The binder covers a mostly helical face of a DUF4298 domain-containing protein from the TACK group. Leucines and isoleucines run along this face among charged side chains, and a loop borders one end. Every structure here is modelled, and every effect on binding is computed rather than measured.

Target sequence: MVEVTLKLPGDARRKVLKALREELAKLEGKASRLRDEIRAYEEKYGLDSRELVKLWDKALEHKRALPLPEGADLDLIEWRSLYEIYEALLNDVEELKESIRRLCES

Starting binder: NPPLSPEMREVLMKAGQRVLRLMKERILDAKDDDEEFDRLMGVLRRALKDAFRYLVLIYRQAGGEVDDEAIEELVEEIIEEVRAQ

Backbone model:
């Protein structure tokens, strides 16, 4: 980002930072709502989501479904998918934080 | 090896719609950002594959048969339908 120093003037830098921070707040709000949904599944089944992932992977590896109450399969699929989507969102949040950090340091 | 039975296809499509619902707002928000849209399709694909593999496991334990390739084809069918909207 140095070259010719196609540098952002101070106004432009502030506008970009403001836009990035607004987007960060939006993503963090979405992440918080997903976390609340995940927590509800964790409470319903008495299981941490990271433990669900381990059991899920073992079930697939050993070709043996989890021993669950009748009707819980769709819940687990939604829960597992929600956790996957949540982790992807957290990666987005981290990348955005890094972009903000870089712009502040230039 | 046979294509997906109508019953299995219906179960998988219902589960797929539940997974898609979780991402629908983000997909709409990304409609004008090709890079973000493509990244979200990657997330959706992985989530669908994980969900479908587990449902197939349950089906096989009940004595059913299903081809892994048919599962992957259904995932891609859903992805293509989302791209067309």
């Amino acid at each position: 980002m140095v070259e010719v120093t196609l540098k952002l003037p101070g106004d432009a830098r502030r506008k970009v930072l403001k836009a990035l921070r607004e987007e960060l707040a939006k993503l963090e709000g979405k992440a918080s709502r997903l976390r609340d949904e995940i927590r509800a599944y964790e409470e319903k089944y008495g299981l941490d989501s990271r433990e669900l992932v381990k059991l899920w992977d073992k079930a697939l590896e050993h070709k043996r479904a989890l021993p669950l109450p009748e009707g819980a399969d769709l819940d687990l699929i939604e829960w597992r998918s929600l956790y996957e989507i949540y982790e992807a969102l957290l990666n987005d949040v981290e990348e955005l934080k890094e972009s903000i950090r870089r712009l502040c340091e230039s | 090896n046979p294509p997906l039975s109508p019953e299995m296809r219906e179960v998988l499509m219902k589960a797929g719609q539940r997974v898609l619902r979780l991402m629908k707002e983000r997909i709409l928000d990304a409609k004008d950002d090709d890079e973000e849209f493509d990244r979200l399709m990657g997330v959706l694909r992985r989530a669908l594959k994980d969900a479908f593999r587990y449902l197939v496991l349950i089906y096989r334990q009940a004595g059913g048969e299903v081809d892994d390739e048919a599962i992957e084809e259904l995932v891609e069918e859903i992805i293509e339908e989302v791209r067309a909207q």

The binder's first helix lays Leu22 and Met23 against target Ile85, while its second runs from target Asp92 to the loop around target Ala65. Mutations are always in the binder, and the partners a binder residue touches are always the target's. Each variant is built on the current lead and compared with it, beginning with the starting design.

The first variant is Leu22Phe + Arg46His + Tyr54Phe. Leu22 rests on target Ser81, Leu82 and Ile85, Arg46 pairs with Glu84, and Tyr54 contacts Trp56, Ala65 and Ile77 and hydrogen-bonds to the Leu66 backbone. Predicted affinity is about the same, so the starting design stays. Phe22 still covers Leu82 and Ile85, His46 hydrogen-bonds to Glu84, and Phe54 keeps Trp56 and Ile77 without the backbone bond. Similar coverage may explain the tie.

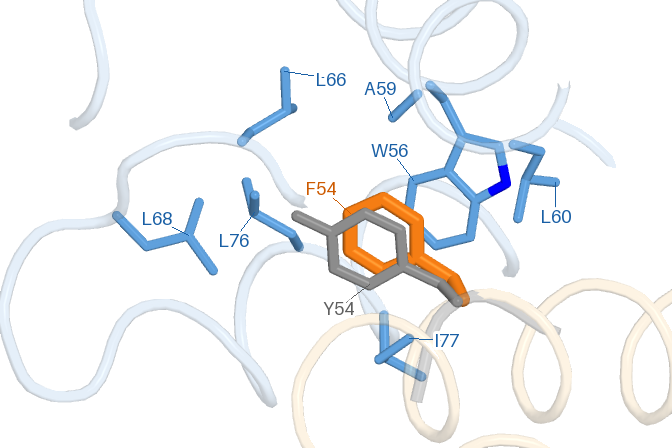
Tyr54Phe near target Trp56, Leu66 and Ile77, with the old side chain gray, the new one orange and target residues blue. The close-ups each come from a single predicted structure, whose polar contacts are dashed; some don't hold up in repeat predictions, and the text doesn't count them.

Asp50Asn neutralizes a second-helix residue that forms a salt bridge with target Arg80 but also lies close to Glu84. The mutation is predicted to improve binding, and this becomes the current lead. Asn50 only grazes Trp56, Arg80 and Glu84, so relief of the repulsion between acids probably outweighs the lost bridge.

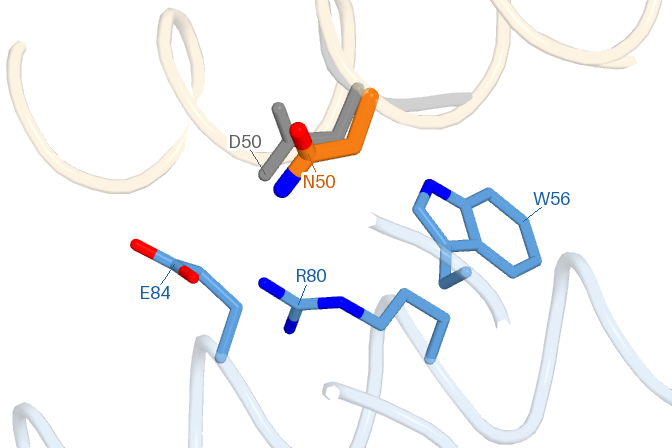
Asp50Asn with target Trp56, Arg80 and Glu84.

In Leu22Glu + Arg53Lys, the leucine starts among target Glu78, Ser81, Leu82 and Ile85, and the arginine against Leu60. The variant ranks lower and is dropped. Lys53 keeps Leu60, while Glu22 bridges to Lys30 but leaves Ile85 and approaches Glu37. A carboxylate at this partly hydrophobic site seems the likelier cost, though neither mutation is isolated.

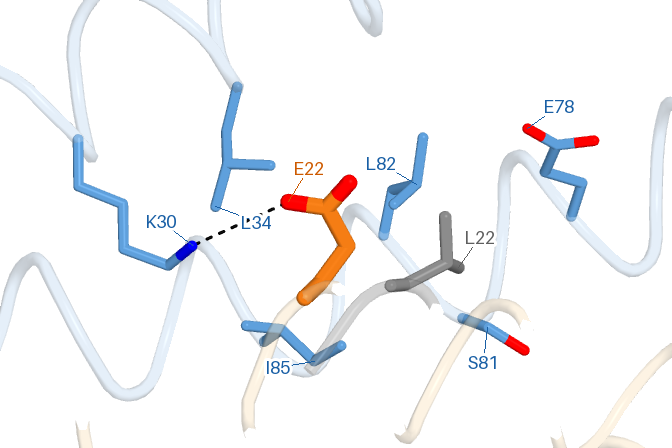
Leu22Glu among target Lys30, Leu34, Leu82 and Ile85.

Arg18Ile replaces a first-helix arginine that pairs with target Glu78. The ranking hardly moves, and the current lead is unchanged. Ile18 lies against Glu78, suggesting that nonpolar contact can stand in for this salt bridge.

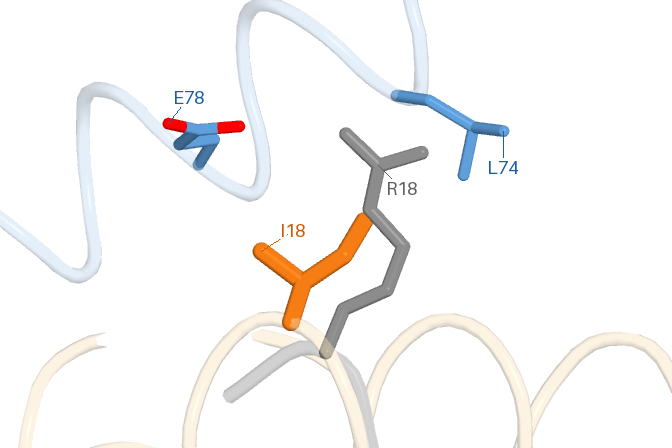
Arg18Ile beside target Leu74 and Glu78.

Val19Asp + Val43Pro + Arg53Asn alters residues that touch, respectively, target Ser81, Ile85 with Ala88, and Leu60. It is a far poorer predicted binder and is discarded. The model cannot place it reliably on the target, so there are no contacts to interpret. Proline within the second helix could disrupt the fold, and Asp19 puts charge where a nonpolar group sat.

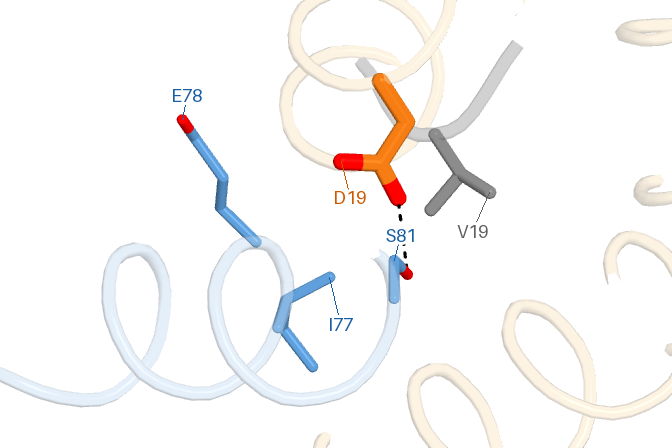
Val19Asp with target Ile77, Glu78 and Ser81.

Arg18His + Leu22Met + Asp29Glu lies wholly in the first helix, where Arg18 pairs with target Glu78, Leu22 covers the patch around Leu82 and Ile85, and Asp29 bridges Lys26 and Lys30. Predicted affinity is lower, and the set is not kept. His18 touches Leu74 and hydrogen-bonds to Glu78, Met22 misses Ile85, and Glu29 holds only Lys30. Any of these changes could contribute.

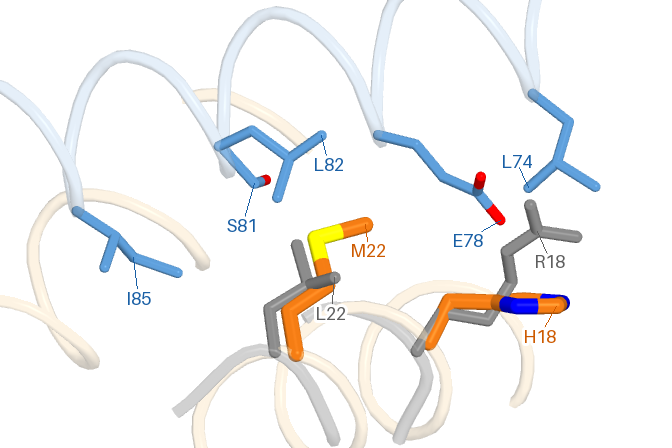
Leu22Met and Arg18His facing target Leu74, Glu78, Leu82 and Ile85.

Arg26Phe + Ala47Leu involves both helices: Arg26 forms a salt bridge with target Asp92, and Ala47 scarcely reaches Ser81 and Glu84. The pair is predicted to bind better and becomes the current lead. Phe26 settles against Lys30, Ile85 and Leu89, and Leu47 against Ser81, Glu84 and Ile85. Together they plausibly bury more hydrophobic surface around Ile85, though their shares cannot be separated.

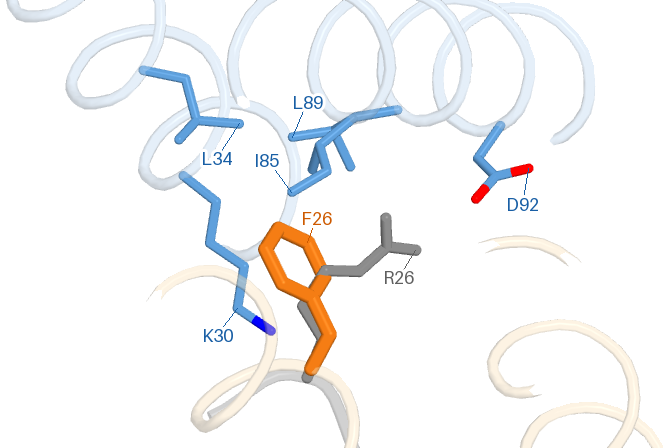
Arg26Phe among target Lys30, Ile85, Leu89 and Asp92.

Next is Arg18Ile + Asp29Glu + Arg53Glu, at residues that respectively pair with target Glu78, bridge Lys26 and Lys30, and lean on Leu60. It ranks higher, and all three mutations are carried forward. Ile18 contacts Leu74 and Glu78, Glu29 keeps both lysines, and Glu53 hardly meets Leu60. Binder Arg21 now pairs with Glu78, and binder Leu22 regains contact with Ile85. A better-seated first helix may be the reason, but Arg18Ile alone was neutral earlier, and no single mutation can take the credit.

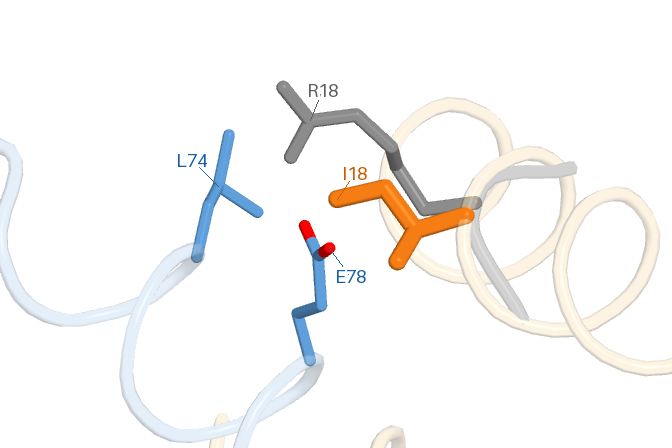
Arg18Ile with target Leu74 and Glu78.

Ala51Pro changes a small second-helix residue lying against target Ile77. It is predicted to impair binding severely, so alanine stays. Pro51 still touches Ile77, but the binder shifts and its Arg46 loses the bridge to Glu84. Proline lacks the amide hydrogen needed for helical hydrogen bonding and probably distorts the helix.

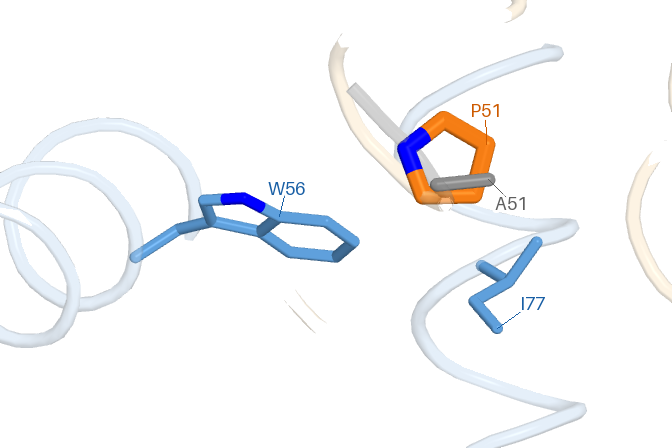
Ala51Pro near target Trp56 and Ile77.

Phe26Gln + Glu29Tyr + Leu47Gln replaces the ring on target Lys30, Ile85 and Leu89, the acid between Lys26 and Lys30, and the leucine on Ser81, Glu84 and Ile85. Predicted affinity is far lower, and the current lead stands. Gln26 makes only glancing contact, Tyr29 finds no lasting partner, and Gln47 offers just a hydrogen bond to Ser81. Losing hydrophobic cover and charge pairing together is the likely cause.

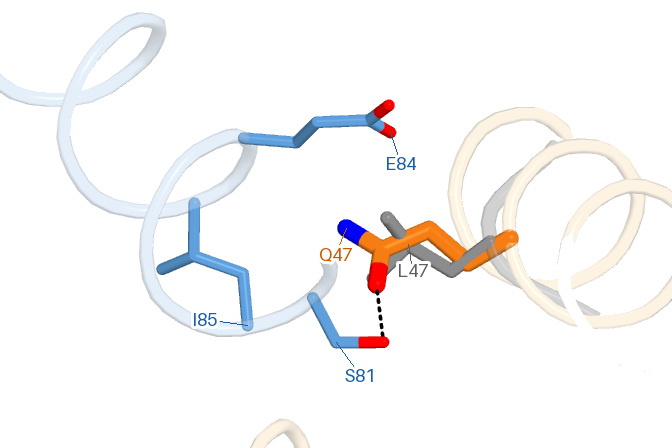
Leu47Gln over target Ser81, Glu84 and Ile85.

With Ile18His, the residue exchanged sits against target Leu74 and Glu78. This variant is predicted to bind worse, so isoleucine remains. His18 keeps only Leu74, and binder Ala15 and Leu22 lose Ile77 and Ile85 respectively, hinting that the first helix fits less snugly.

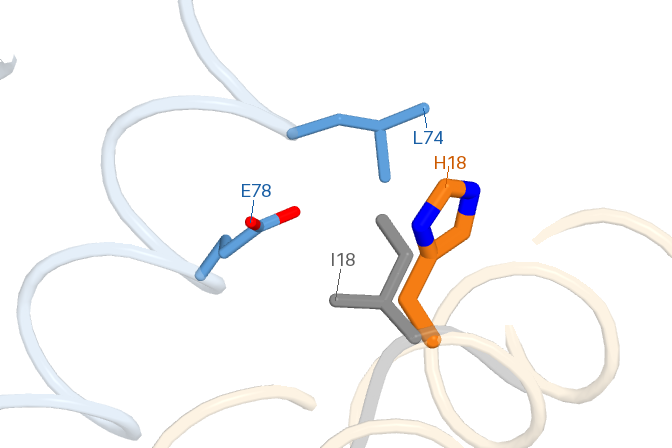
Ile18His next to target Leu74 and Glu78.

Glu29Tyr now appears alone, at the acid that bridges target Lys26 and Lys30. It ranks lower and is set aside. The tyrosine merely brushes the lysines, which points to the lost charge pairing. The drop is smaller than with both glutamines added, so those probably carried a cost of their own.

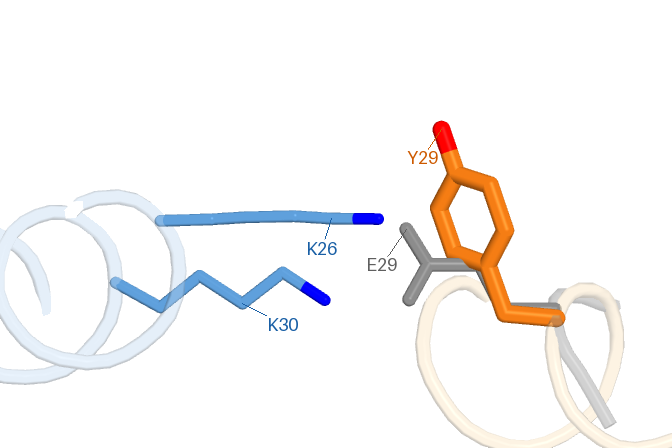
Glu29Tyr beside target Lys26 and Lys30.

In Arg21Gln + Leu22Glu + Arg39Ala, the arginines start out paired with target Glu78 and Asp92 respectively, and Leu22 lies on its patch around Leu82. The result is a much poorer predicted binder and is not retained. Neither Gln21 nor Ala39 holds a contact, and Glu22 sits near Glu37 and Glu78. Attraction to the target's acids appears to have given way to repulsion.

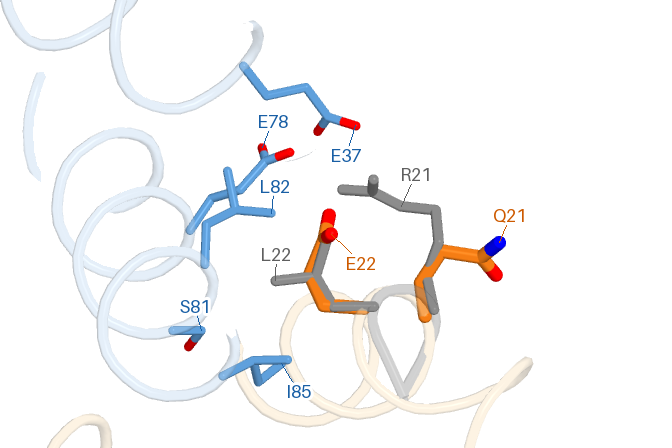
Leu22Glu and Arg21Gln near target Glu37, Glu78 and Leu82.

Arg39Gln + Leu57Phe + Ile58Met spans the second helix. Arg39 pairs with target Asp92, Leu57 nestles among Ala59, Leu60, Lys63, Arg64 and Ala65, and Ile58 meets Asp73. The combination is predicted to impair binding and is dropped. Gln39 loses the bridge, Phe57 leaves both alanines, and Met58 scarcely reaches Asp73. Binder Tyr54 and Gln61 also lose their hydrogen bonds to the loop backbone, although Tyr54 gains one to Asp73. Either end of the helix could be responsible.

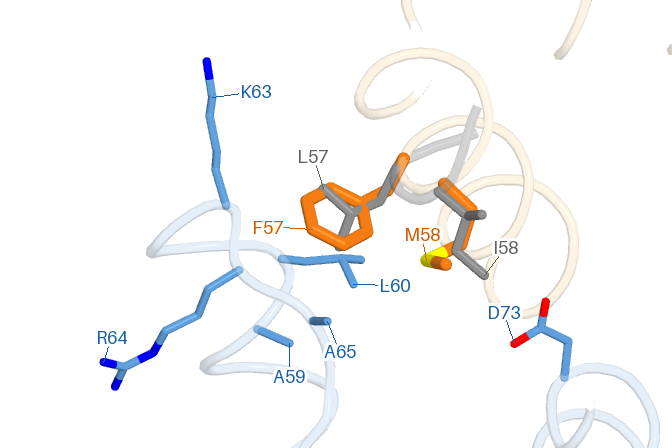
Leu57Phe and Ile58Met with target Leu60, Lys63, Arg64, Ala65 and Asp73.

Leu22Ile + Glu29Trp + Leu55Tyr acts on contacts with, in turn, the target's Leu82 patch, Lys26 and Lys30, and Ile77. It ranks far lower, leaving the current lead in place. Ile22 loses Ser81, Trp29 spreads over target Glu23, Lys26, Leu27 and Lys30, and Tyr55 keeps Ile77 and hydrogen-bonds to Asp73. The new aromatic contacts apparently fail to repay what is lost, including the salt bridges and binder Asn50's hydrogen bond to Glu84.

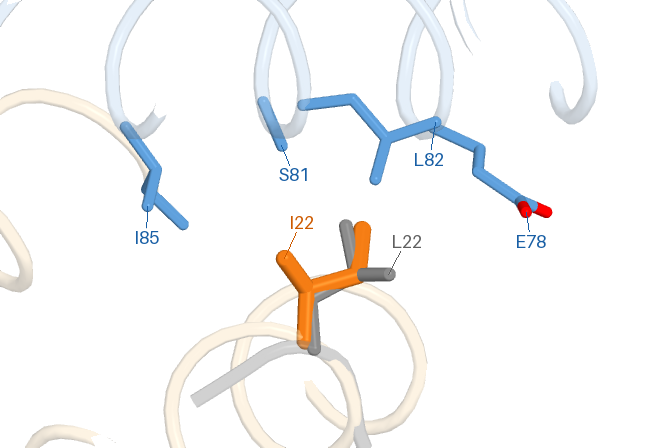
Leu22Ile among target Glu78, Ser81, Leu82 and Ile85.

Glu29Asp + Ala51Leu + Leu57Lys changes the acid at the target's lysine pair, the alanine on Ile77 and the leucine beside the loop. It is predicted to bind far worse and is discarded. No dependable binding position emerges. Aspartate served at position 29 in earlier leads, so crowding by Leu51 or the charge on Lys57 is the more plausible cause.

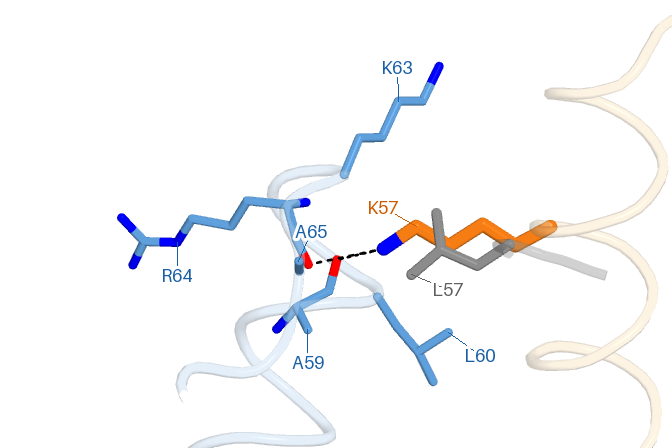
Leu57Lys with target Ala59, Leu60, Lys63, Arg64 and Ala65.

For Leu22Tyr + Glu25Asp + Ile58Ser, the old contacts are Leu22 around target Leu82 and Ile85, Glu25 bridging Lys30 and Arg33, and Ile58 on Asp73. Predicted affinity falls sharply, and none is kept. Tyr22 hydrogen-bonds to Glu37 and Glu78 but leaves Ser81 and Ile85, while the shorter Asp25 and Ser58 hardly reach the target. Losses on both helices probably add up.

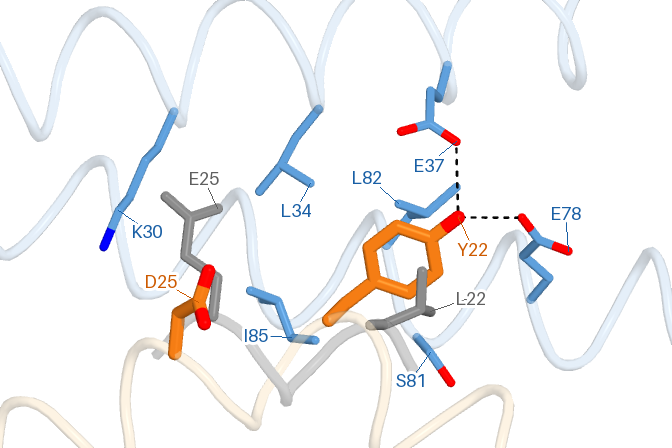
Leu22Tyr and Glu25Asp near target Lys30, Glu37, Glu78 and Leu82.

Leu55Val shortens a second-helix side chain resting on target Ile77. Predicted binding is essentially unchanged, and the current lead keeps leucine. Val55 only skims Ile77, so close contact from this position seems dispensable.

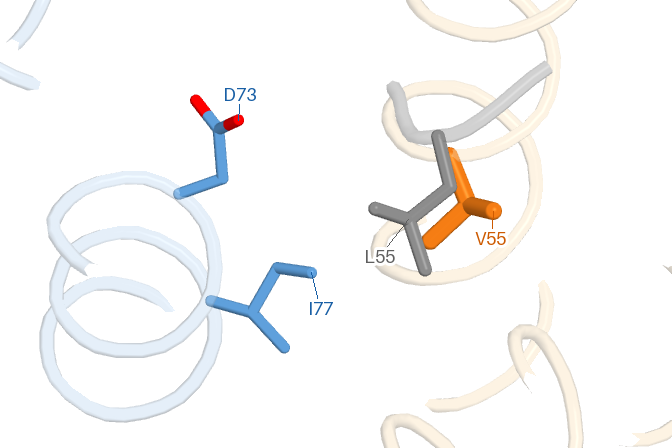
Leu55Val beside target Asp73 and Ile77.

Glu29Gln + Arg39His replaces the salt-bridge partners of target Lys26 and Lys30, and of Asp92. The variant is a poorer predicted binder and is not adopted. Gln29 retains a hydrogen bond to Lys30, and His39 has no stable partner. Polarity alone seems an inadequate substitute for charge at one or both sites.

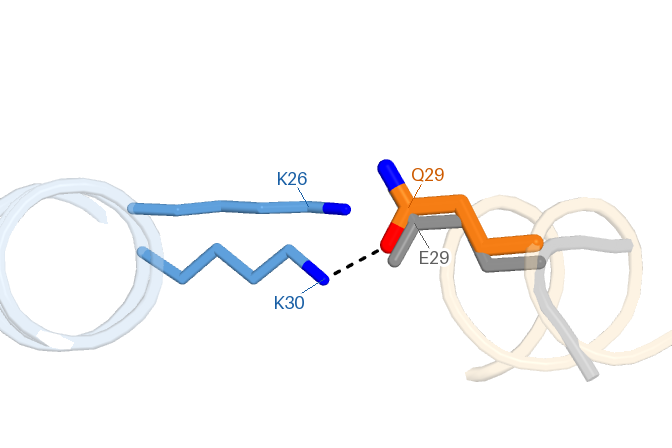
Glu29Gln facing target Lys26 and Lys30.

The best design overall is Arg18Ile + Arg26Phe + Asp29Glu + Ala47Leu + Asp50Asn + Arg53Glu. It is predicted to bind far better than the starting design, and its interface is modelled with confidence.

Final binder: NPPLSPEMREVLMKAGQIVLRLMKEFILEAKDDDEEFDRLMGVLRRLLKNAFEYLVLIYRQAGGEVDDEAIEELVEEIIEEVRAQ

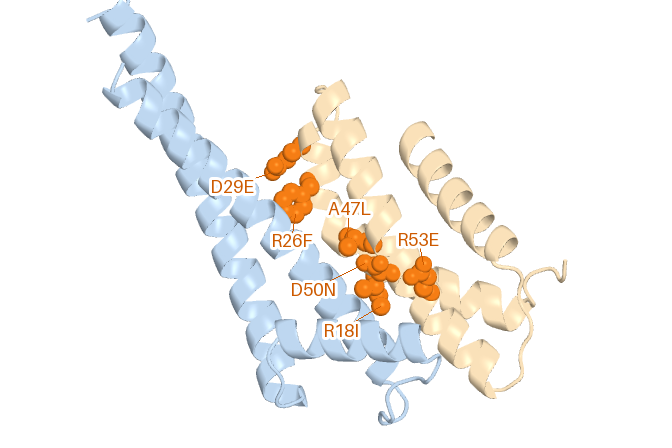
The whole final complex, with the target pale blue, the binder pale orange and side chains that differ from the start as orange spheres.

The predictions favor a hydrophobic center around target Leu82, Ile85 and Leu89, covered by binder Leu22, Met23, Phe26 and Leu47. No replacement for Leu22 appears in a higher-ranking variant, although all came with other mutations and phenylalanine is tolerated in one. At binder position 18, by target Leu74 and Glu78, isoleucine and arginine rank alike, and histidine ranks below isoleucine.

Around that center, the predictions favor complementary charge: binder glutamates at 25 and 29 facing target Lys26, Lys30 and Arg33, and binder arginines at 21, 39 and 46 facing Glu78, Asp92 and Glu84. The evidence is most direct for position 29, while histidine at 46 is tolerated in one combination. Binder position 50, between target Arg80 and Glu84, does better with neutral asparagine than with aspartate. Toward the target's loop, the favored design keeps a small Ala51 against Ile77, aliphatic Leu57 and Ile58, and hydrogen bonds from Tyr54 and Gln61 to the loop backbone, though one variant loses those bonds at no net cost.

The changes to avoid, on these predictions, are proline in the second helix, an acid at binder position 22, polar replacements for the Phe26 and Leu47 pair, and aromatic bulk in place of the acid at 29.